Interviewer: The target is an OmpA family protein from Pseudomonas: MKFDFDKSNVKSQYMPDINNVADFMKQYPSTTTTVAGYTDSVGTDAYNLKLSQRRADAVRAALVNQGVASNRVDAVGHGKANPVATNATAEGRALNRRVEATVQAEAK

The starting nanobody, numbered sequentially along its chain, is: DVQLVESGGGLVQPGGSLRLSCAASESILKKYLMAWYRQGPGEQRELVAVISDVGPTRYADSVKGRFTISRDNAKNMVYLLMSNLRPEDTAVYYCNRIFADPWGQGTQVTVSS

Co-folded model of the target and the binder:
């Protein structure tokens, strides 16, 4: 899930995926999700930790608004850590401005 | 950098079957919801099927009973078995983690009489 520079709003194009994950988690009540927020390398470490946390919180809030219990979603900002593309180009920085989500299911 | 490669598409008659394959790295398959999406001509990309790392699945209503998503963790593969195909199933099919960007090139499925 990508974000515009210095933005933390969930774009409307991702709302179908939000709804699908929420429905999956409601169908399987033992599942949890970890939402990890990231930035590109522009700005201070402290600023980017806050921005990435806001991105993760926005995705968490969207899931909770679709009926997922809040204690089943963990949202963590990682700032500029773990780039997926080079920060040397605008295209690479756009790819780094993202949220990633994992969904854990308990094997029973 | 995480990469996903879709394959197995083609031209098929209505009522036919295809098996799509998604090759992924081990780190993708272990902890993520994996999904097949499709995008038909002039349409938005839609989710078709979802599979968790331990087996639970979910399907779009339009494909329930006809499509089966599966995974082979030993081979780092996700599959979509499509049966009883219809012209409206014509699309480019993509495999990805839920919420992930970027997308691969996809694999074209064409259902034509």
């Amino acid at each position: 899930m990508k974000f515009d520079f210095d933005k933390s709003n969930v774009k409307s194009q991702y709302m179908p995926d939000i709804n699908n994950v929420a429905d999956f988690m409601k169908q399987y009540p033992s599942t949890t999700t970890t939402v990890a927020g990231y930035t590109d390398s522009v700005g201070t470490d402290a600023y980017n930790l806050k921005l990435s946390q806001r991105r993760a919180d926005a995705v968490r809030a969207a899931l909770v608004n679709q009926g997922v219990a809040s204690n089943r979603v963990d949202a963590v900002g990682h700032g500029k850590a773990n780039p997926v593309a080079t920060n040397a180009t605008a295209e690479g920085r756009a790819l780094n401005r993202r949220v990633e989500a994992t969904v854990q299911a308990e094997a029973k | 950098d995480v990469q996903l490669v879709e394959s197995g598409g083609g031209l098929v008659q209505p009522g036919g079957s295809l098996r799509l394959s998604c090759a992924a790295s081990e780190s993708i398959l272990k902890k993520y919801l994996m999904a097949w999406y499709r995008q038909g001509p002039g349409e938005q990309r839609e989710l078709v099927a979802v599979i968790s790392d331990v087996g639970p699945t979910r399907y779009a209503d339009s494909v329930k009973g006809r499509f089966t998503i599966s995974r082979d963790n030993a081979k780092n593969m996700v599959y979509l078995l499509m049966s009883n195909l219809r012209p409206e199933d014509t699309a480019v099919y993509y495999c990805n983690r839920i919420f992930a960007d970027p997308w691969g090139q996809g694999t074209q499925v064409t259902v034509s009489s």

Designer: All the structures and binding outcomes here come from a model, and none is measured.

Interviewer: If we make Y32F in the binder's CDR1, do we lose affinity?

Designer: No, predicted affinity is kept. Y32 rests against the target's strand residues A101 and T102. Phenylalanine holds only T102, and the binder's neighbouring K31 loses its contact there, apparently at little cost. The starting design remains our reference.

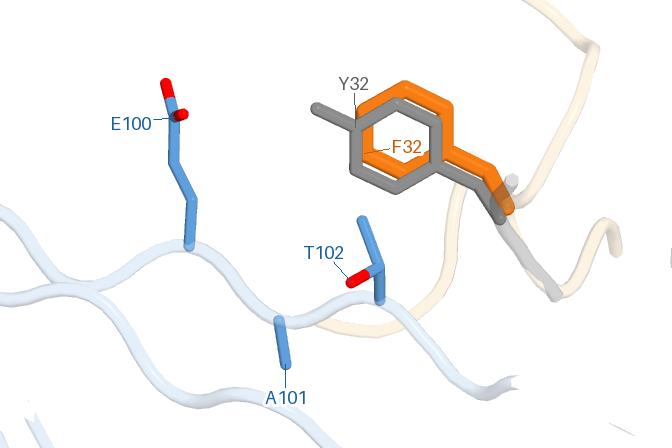
Y32F beside target E100, A101 and T102, with the old side chain gray, the new one orange and target residues blue. The close-ups each come from a single predicted structure, whose polar contacts are dashed; the text follows the consensus of the predictions, so the two can differ.

Interviewer: Evaluate the effect of K31G, next door, on affinity.

Designer: Predicted affinity increases. Glycine gives up lysine's contact with target T102 but keeps the backbone-to-backbone hydrogen bond to V103, and binder Y32 gains a hydrogen bond to target E100. Removing the side chain may help the loop settle against the strand. This variant becomes the reference.

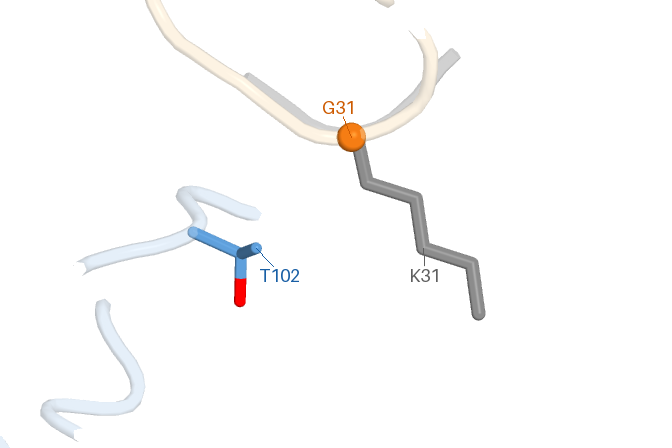
K31G beside target T102.

Interviewer: So if I introduce Y32L, does binding go down?

Designer: Yes, it drops in the prediction. Leucine still meets target T102, but loses A101 and cannot hydrogen-bond to E100. A flat ring probably covers this strand better than a branched side chain. We keep tyrosine.

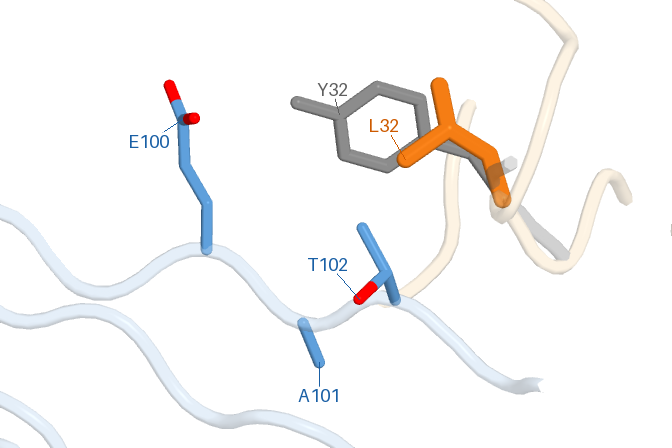
Y32L with target E100, A101 and T102.

Interviewer: How does R58Y, in CDR2, alter the way the binder recognises the target?

Designer: Predicted recognition worsens sharply. Arginine lies along D23 and F24 on the target's helix, forming a salt bridge with D23 and a hydrogen bond to Q27. With tyrosine, the model finds no convincing way to place the binder. A rigid ring may not fit where a flexible chain does, but that is inference. Arginine stays.

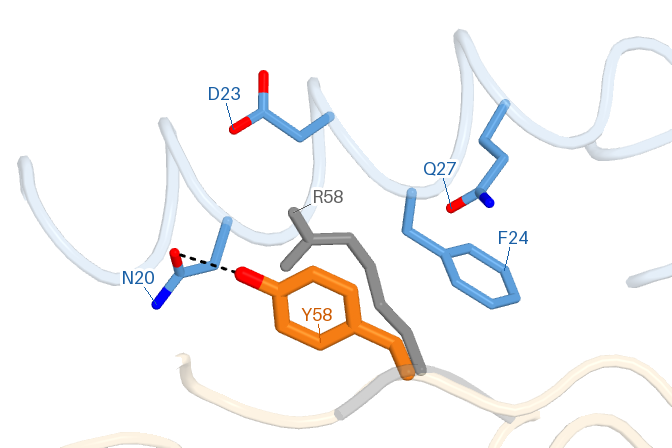
R58Y with target N20, D23, F24 and Q27.

Interviewer: How does G31L change affinity?

Designer: It probably lowers it, according to the model. Leucine makes no consistent contact, and glycine's backbone bond to target V103 disappears. So do the hydrogen bonds from binder Y32 to target E100 and from binder R58 to target Q27. Since glycine beats both lysine and leucine, a side chain here seems more hindrance than help. G31 stays.

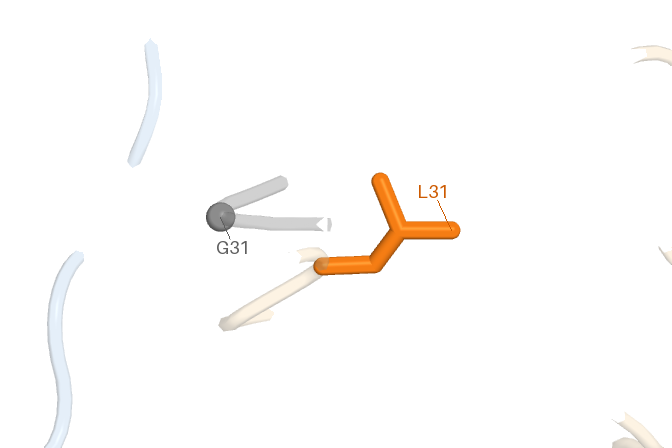
G31L, with no target residue close enough to be drawn.

Interviewer: If we make F99L in CDR3, do we lose affinity?

Designer: No, we are predicted to gain it. Phenylalanine sits among the target's M1, D17, I18, V21 and A101, its backbone hydrogen-bonded to that of M1. Leucine keeps all this except A101 and adds a bond from its backbone to D17. Binder I98 now reaches D17 too, and binder D101 forms a salt bridge with target K2, although binder P56 loses target F24. The smaller hydrophobic side chain may seat CDR3 more snugly. The reference is now K31G/F99L.

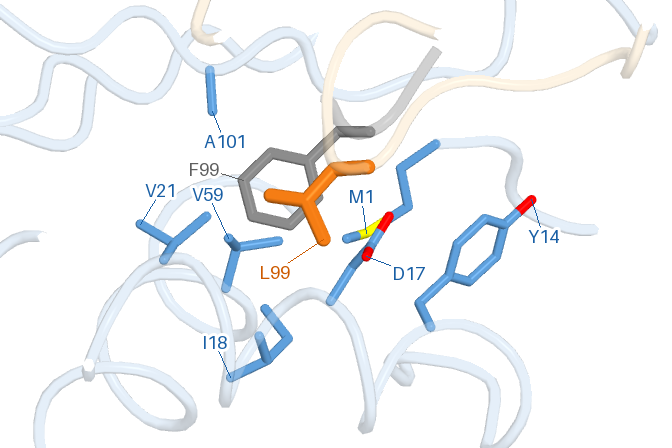
F99L among target M1, Y14, D17, I18, V21 and A101.

Interviewer: Evaluate the effect of S52Q, in CDR2, on affinity.

Designer: There is no discernible effect on predicted affinity. Serine touches target F24. Glutamine keeps that, extends to V103 and A105, and hydrogen-bonds to the V103 backbone. The added contacts don't explain the flat result; perhaps immobilising a long polar side chain costs what they return. We keep serine.

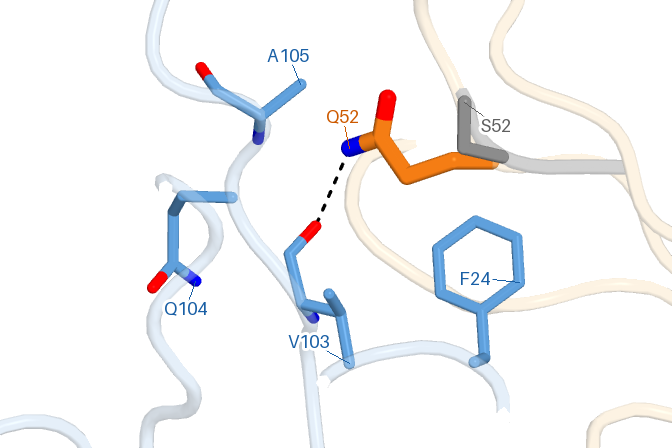
S52Q with target F24, V103, Q104 and A105.

Interviewer: So if I introduce L99V, does binding go down?

Designer: Yes, predicted binding drops steeply. Valine keeps the backbone bond and contact with target M1 and picks up A101, but loses the helix residues D17, I18 and V21. The binder's Y37 also loses its packing against D17, and its D101 loses the salt bridge to K2. A salt bridge between binder R58 and target D23 returns without rescuing it. Valine is probably too short to reach the helix as leucine and phenylalanine do. Leucine stays.

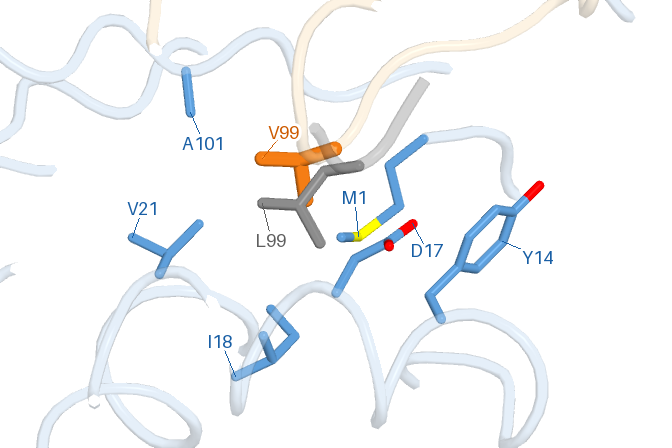
L99V among target M1, D17, I18, V21 and A101.

Interviewer: How does L33V, in CDR1, alter recognition?

Designer: Modelled recognition becomes much worse. Leucine touches both F24 on the target's helix and V103 on its strand. The valine variant yields no reliable complex, so I cannot say which contacts fail. Plausibly it takes leucine's length to span these two hydrophobic residues. We retain L33.

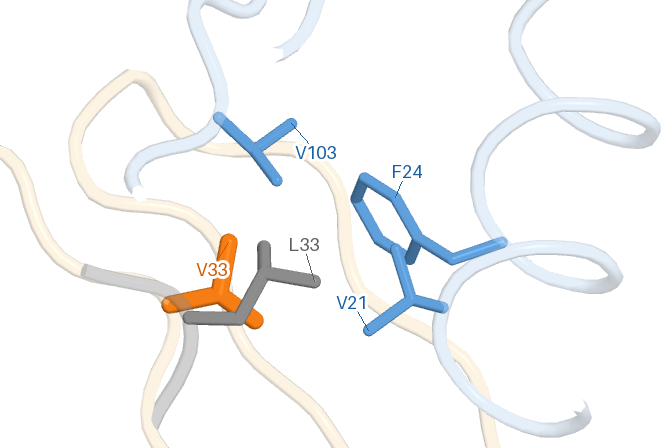
L33V laid onto the earlier design's pose, with target V21, F24 and V103.

Interviewer: How does R58N change affinity?

Designer: The prediction is that it lowers it greatly. Arginine in this reference lies against target D23, F24 and Q27 and hydrogen-bonds to Q27, whereas asparagine only grazes Q27. CDR3 suffers too: L99 loses its side-chain contact with target M1 and its backbone bond to D17, and binder D101 loses the K2 salt bridge. Asparagine is polar but seems too short, so arginine stays.

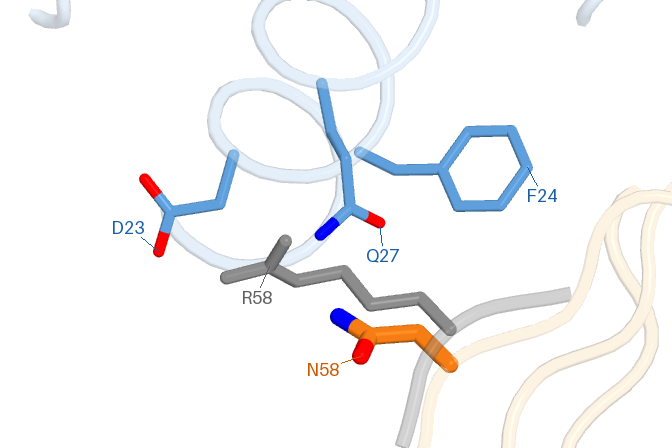
R58N with target D23, F24 and Q27.

Interviewer: If we make Y32F on the current reference, do we lose affinity?

Designer: No, computed affinity is about the same. Without the hydroxyl, the hydrogen bond to target E100 goes, but the ring still covers A101 and T102, and binder P56 regains target F24. That suggests the ring matters more than the hydrogen bond. The reference is unchanged.

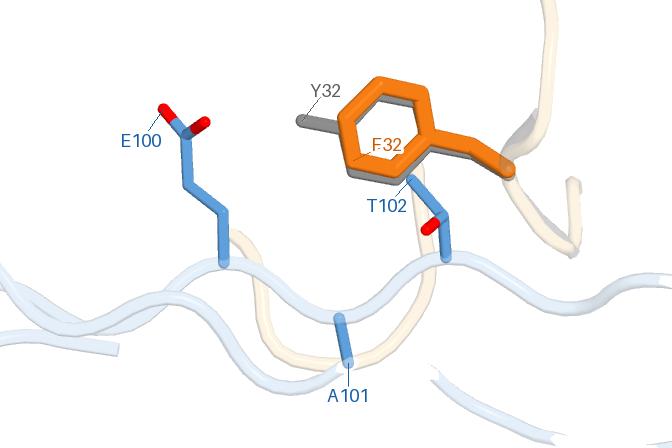
Y32F with target E100, A101 and T102.

Interviewer: Evaluate the effect of Y32L on this same reference.

Designer: Predicted affinity decreases markedly. Leucine loses the bond to target E100 and only brushes A101 and T102. In CDR3, L99 loses its backbone bond to target D17, and D101 its salt bridge to target K2. Phenylalanine manages without the E100 bond, so the missing ring is the likelier cause. Y32 stays.

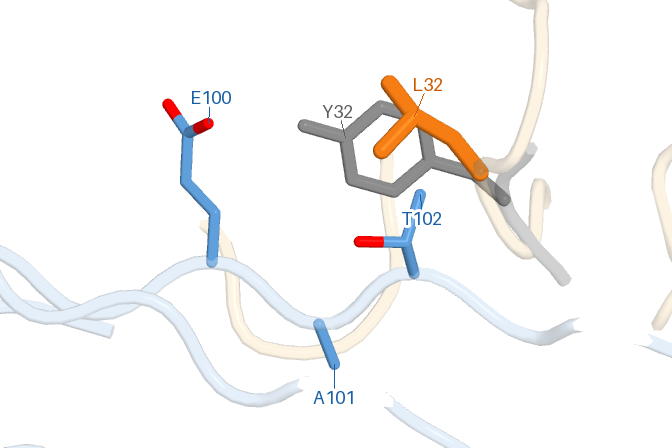
Y32L beside target E100, A101 and T102.

Interviewer: So if I introduce D101V in the binder's CDR3, does binding go down?

Designer: Yes, it is expected to drop. Aspartate touches target K2 and Y14, making a salt bridge with the first and a hydrogen bond with the second. Valine can form neither and only leans against K2, while binder L99 loses its backbone bond to target D17. This spot appears to favor a polar partner, so we keep aspartate.

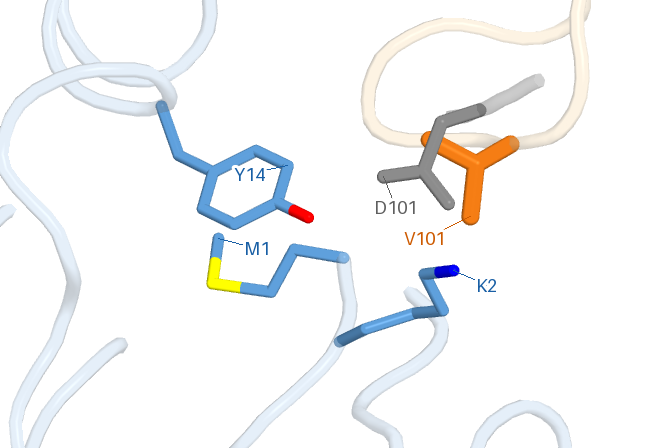
D101V with target M1, K2 and Y14.

Interviewer: How does R58Q alter recognition?

Designer: Predicted recognition is essentially unchanged. Glutamine gives up arginine's packing against target D23 and Q27, but still touches F24 and hydrogen-bonds to Q27. Positive charge therefore looks dispensable. Taken with asparagine and tyrosine, this points to a need for a long, flexible, polar side chain. With nothing gained, R58 stays.

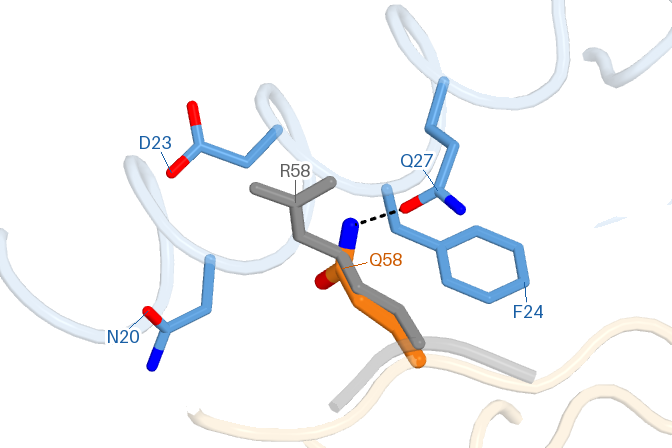
R58Q with target N20, D23, F24 and Q27.

Interviewer: How does Y32P change affinity?

Designer: It probably lowers it, by the model's estimate. Tyrosine's contacts with target E100, A101 and T102 give way to faint ones with T102 and V103. Binder D101 gains a hydrogen bond to the target's M1 backbone but loses the K2 salt bridge, and binder R58 no longer lies snugly against Q27. Proline restricts the backbone and, like leucine, lacks an aromatic face for the strand. We keep tyrosine.

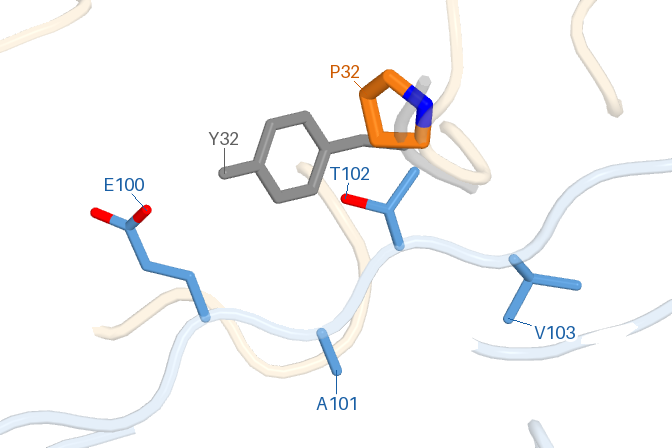
Y32P with target E100, A101, T102 and V103.

Interviewer: If we make P56L in CDR2, do we lose affinity?

Designer: No, the model says we gain it. In the reference, proline touches only target Y28, just beyond the helix. Leucine reaches both Y28 and F24, and its larger hydrophobic side chain probably covers these aromatic rings better. This substitution joins the reference.

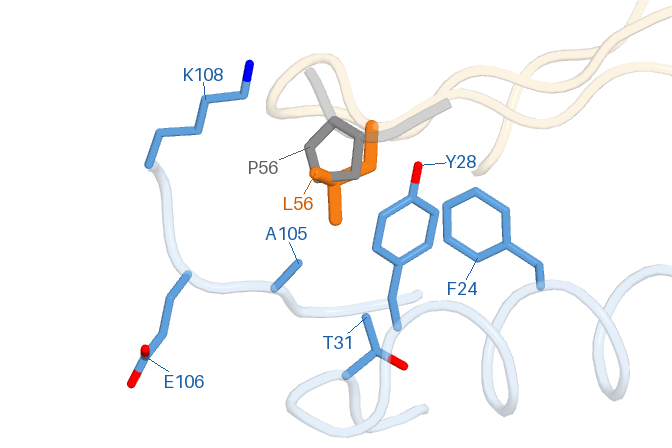
P56L with target F24, Y28, T31 and A105.

Interviewer: Evaluate the effect of the neighbouring substitution, T57M, on affinity.

Designer: It has no discernible effect on computed affinity. Binder residue 57 hydrogen-bonds to target Y28 through its backbone, which methionine does just as threonine does, adding no contact. The side chain seems to matter little, and T57 stays.

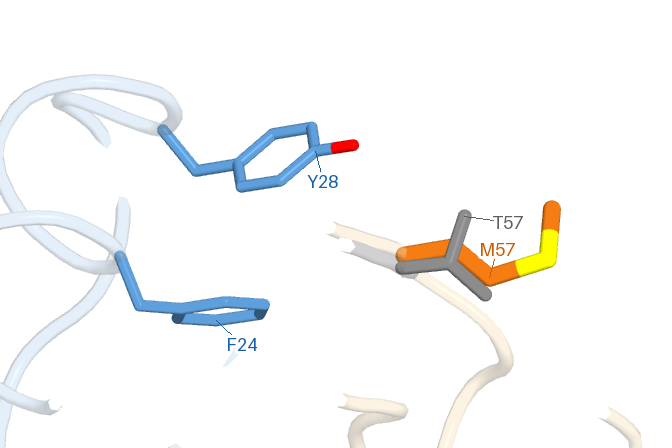
T57M with target F24 and Y28.

Interviewer: Which design comes out best overall?

Designer: K31G/P56L/F99L, which is predicted to bind far better than the start, with a confidently modelled interface. Its sequence is: DVQLVESGGGLVQPGGSLRLSCAASESILKGYLMAWYRQGPGEQRELVAVISDVGLTRYADSVKGRFTISRDNAKNMVYLLMSNLRPEDTAVYYCNRILADPWGQGTQVTVSS

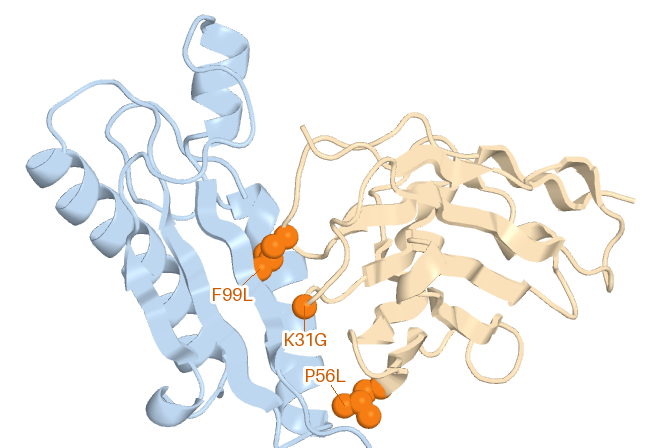
The whole final complex, with the target pale blue, the binder pale orange and the side chains that differ from the start as orange spheres.

Interviewer: What does this target want from a binder?

Designer: The predictions favor hydrophobic side chains of the right reach. Leucine at binder position 33 spans target F24 and V103, leucine at 56 covers F24 and Y28, and leucine at 99 fits among M1, D17, I18 and V21. Along the target's strand, they favor glycine at binder 31, bonding through its backbone to V103, and tyrosine or phenylalanine at 32, over A101 and T102.

For polar contacts, they favor arginine or glutamine at binder 58, reaching target Q27, and aspartate at binder 101, beside target K2 and Y14. The binder's framework Y37 and L47 also meet the target's helix, though no variant tests them.

They argue against shortening binder 33 or 99 to valine, putting leucine at 31, replacing the aromatic ring at 32, placing asparagine or tyrosine at 58, or putting valine at 101. Longer side chains at 52 and 57 bring no predicted benefit, even where they add contacts.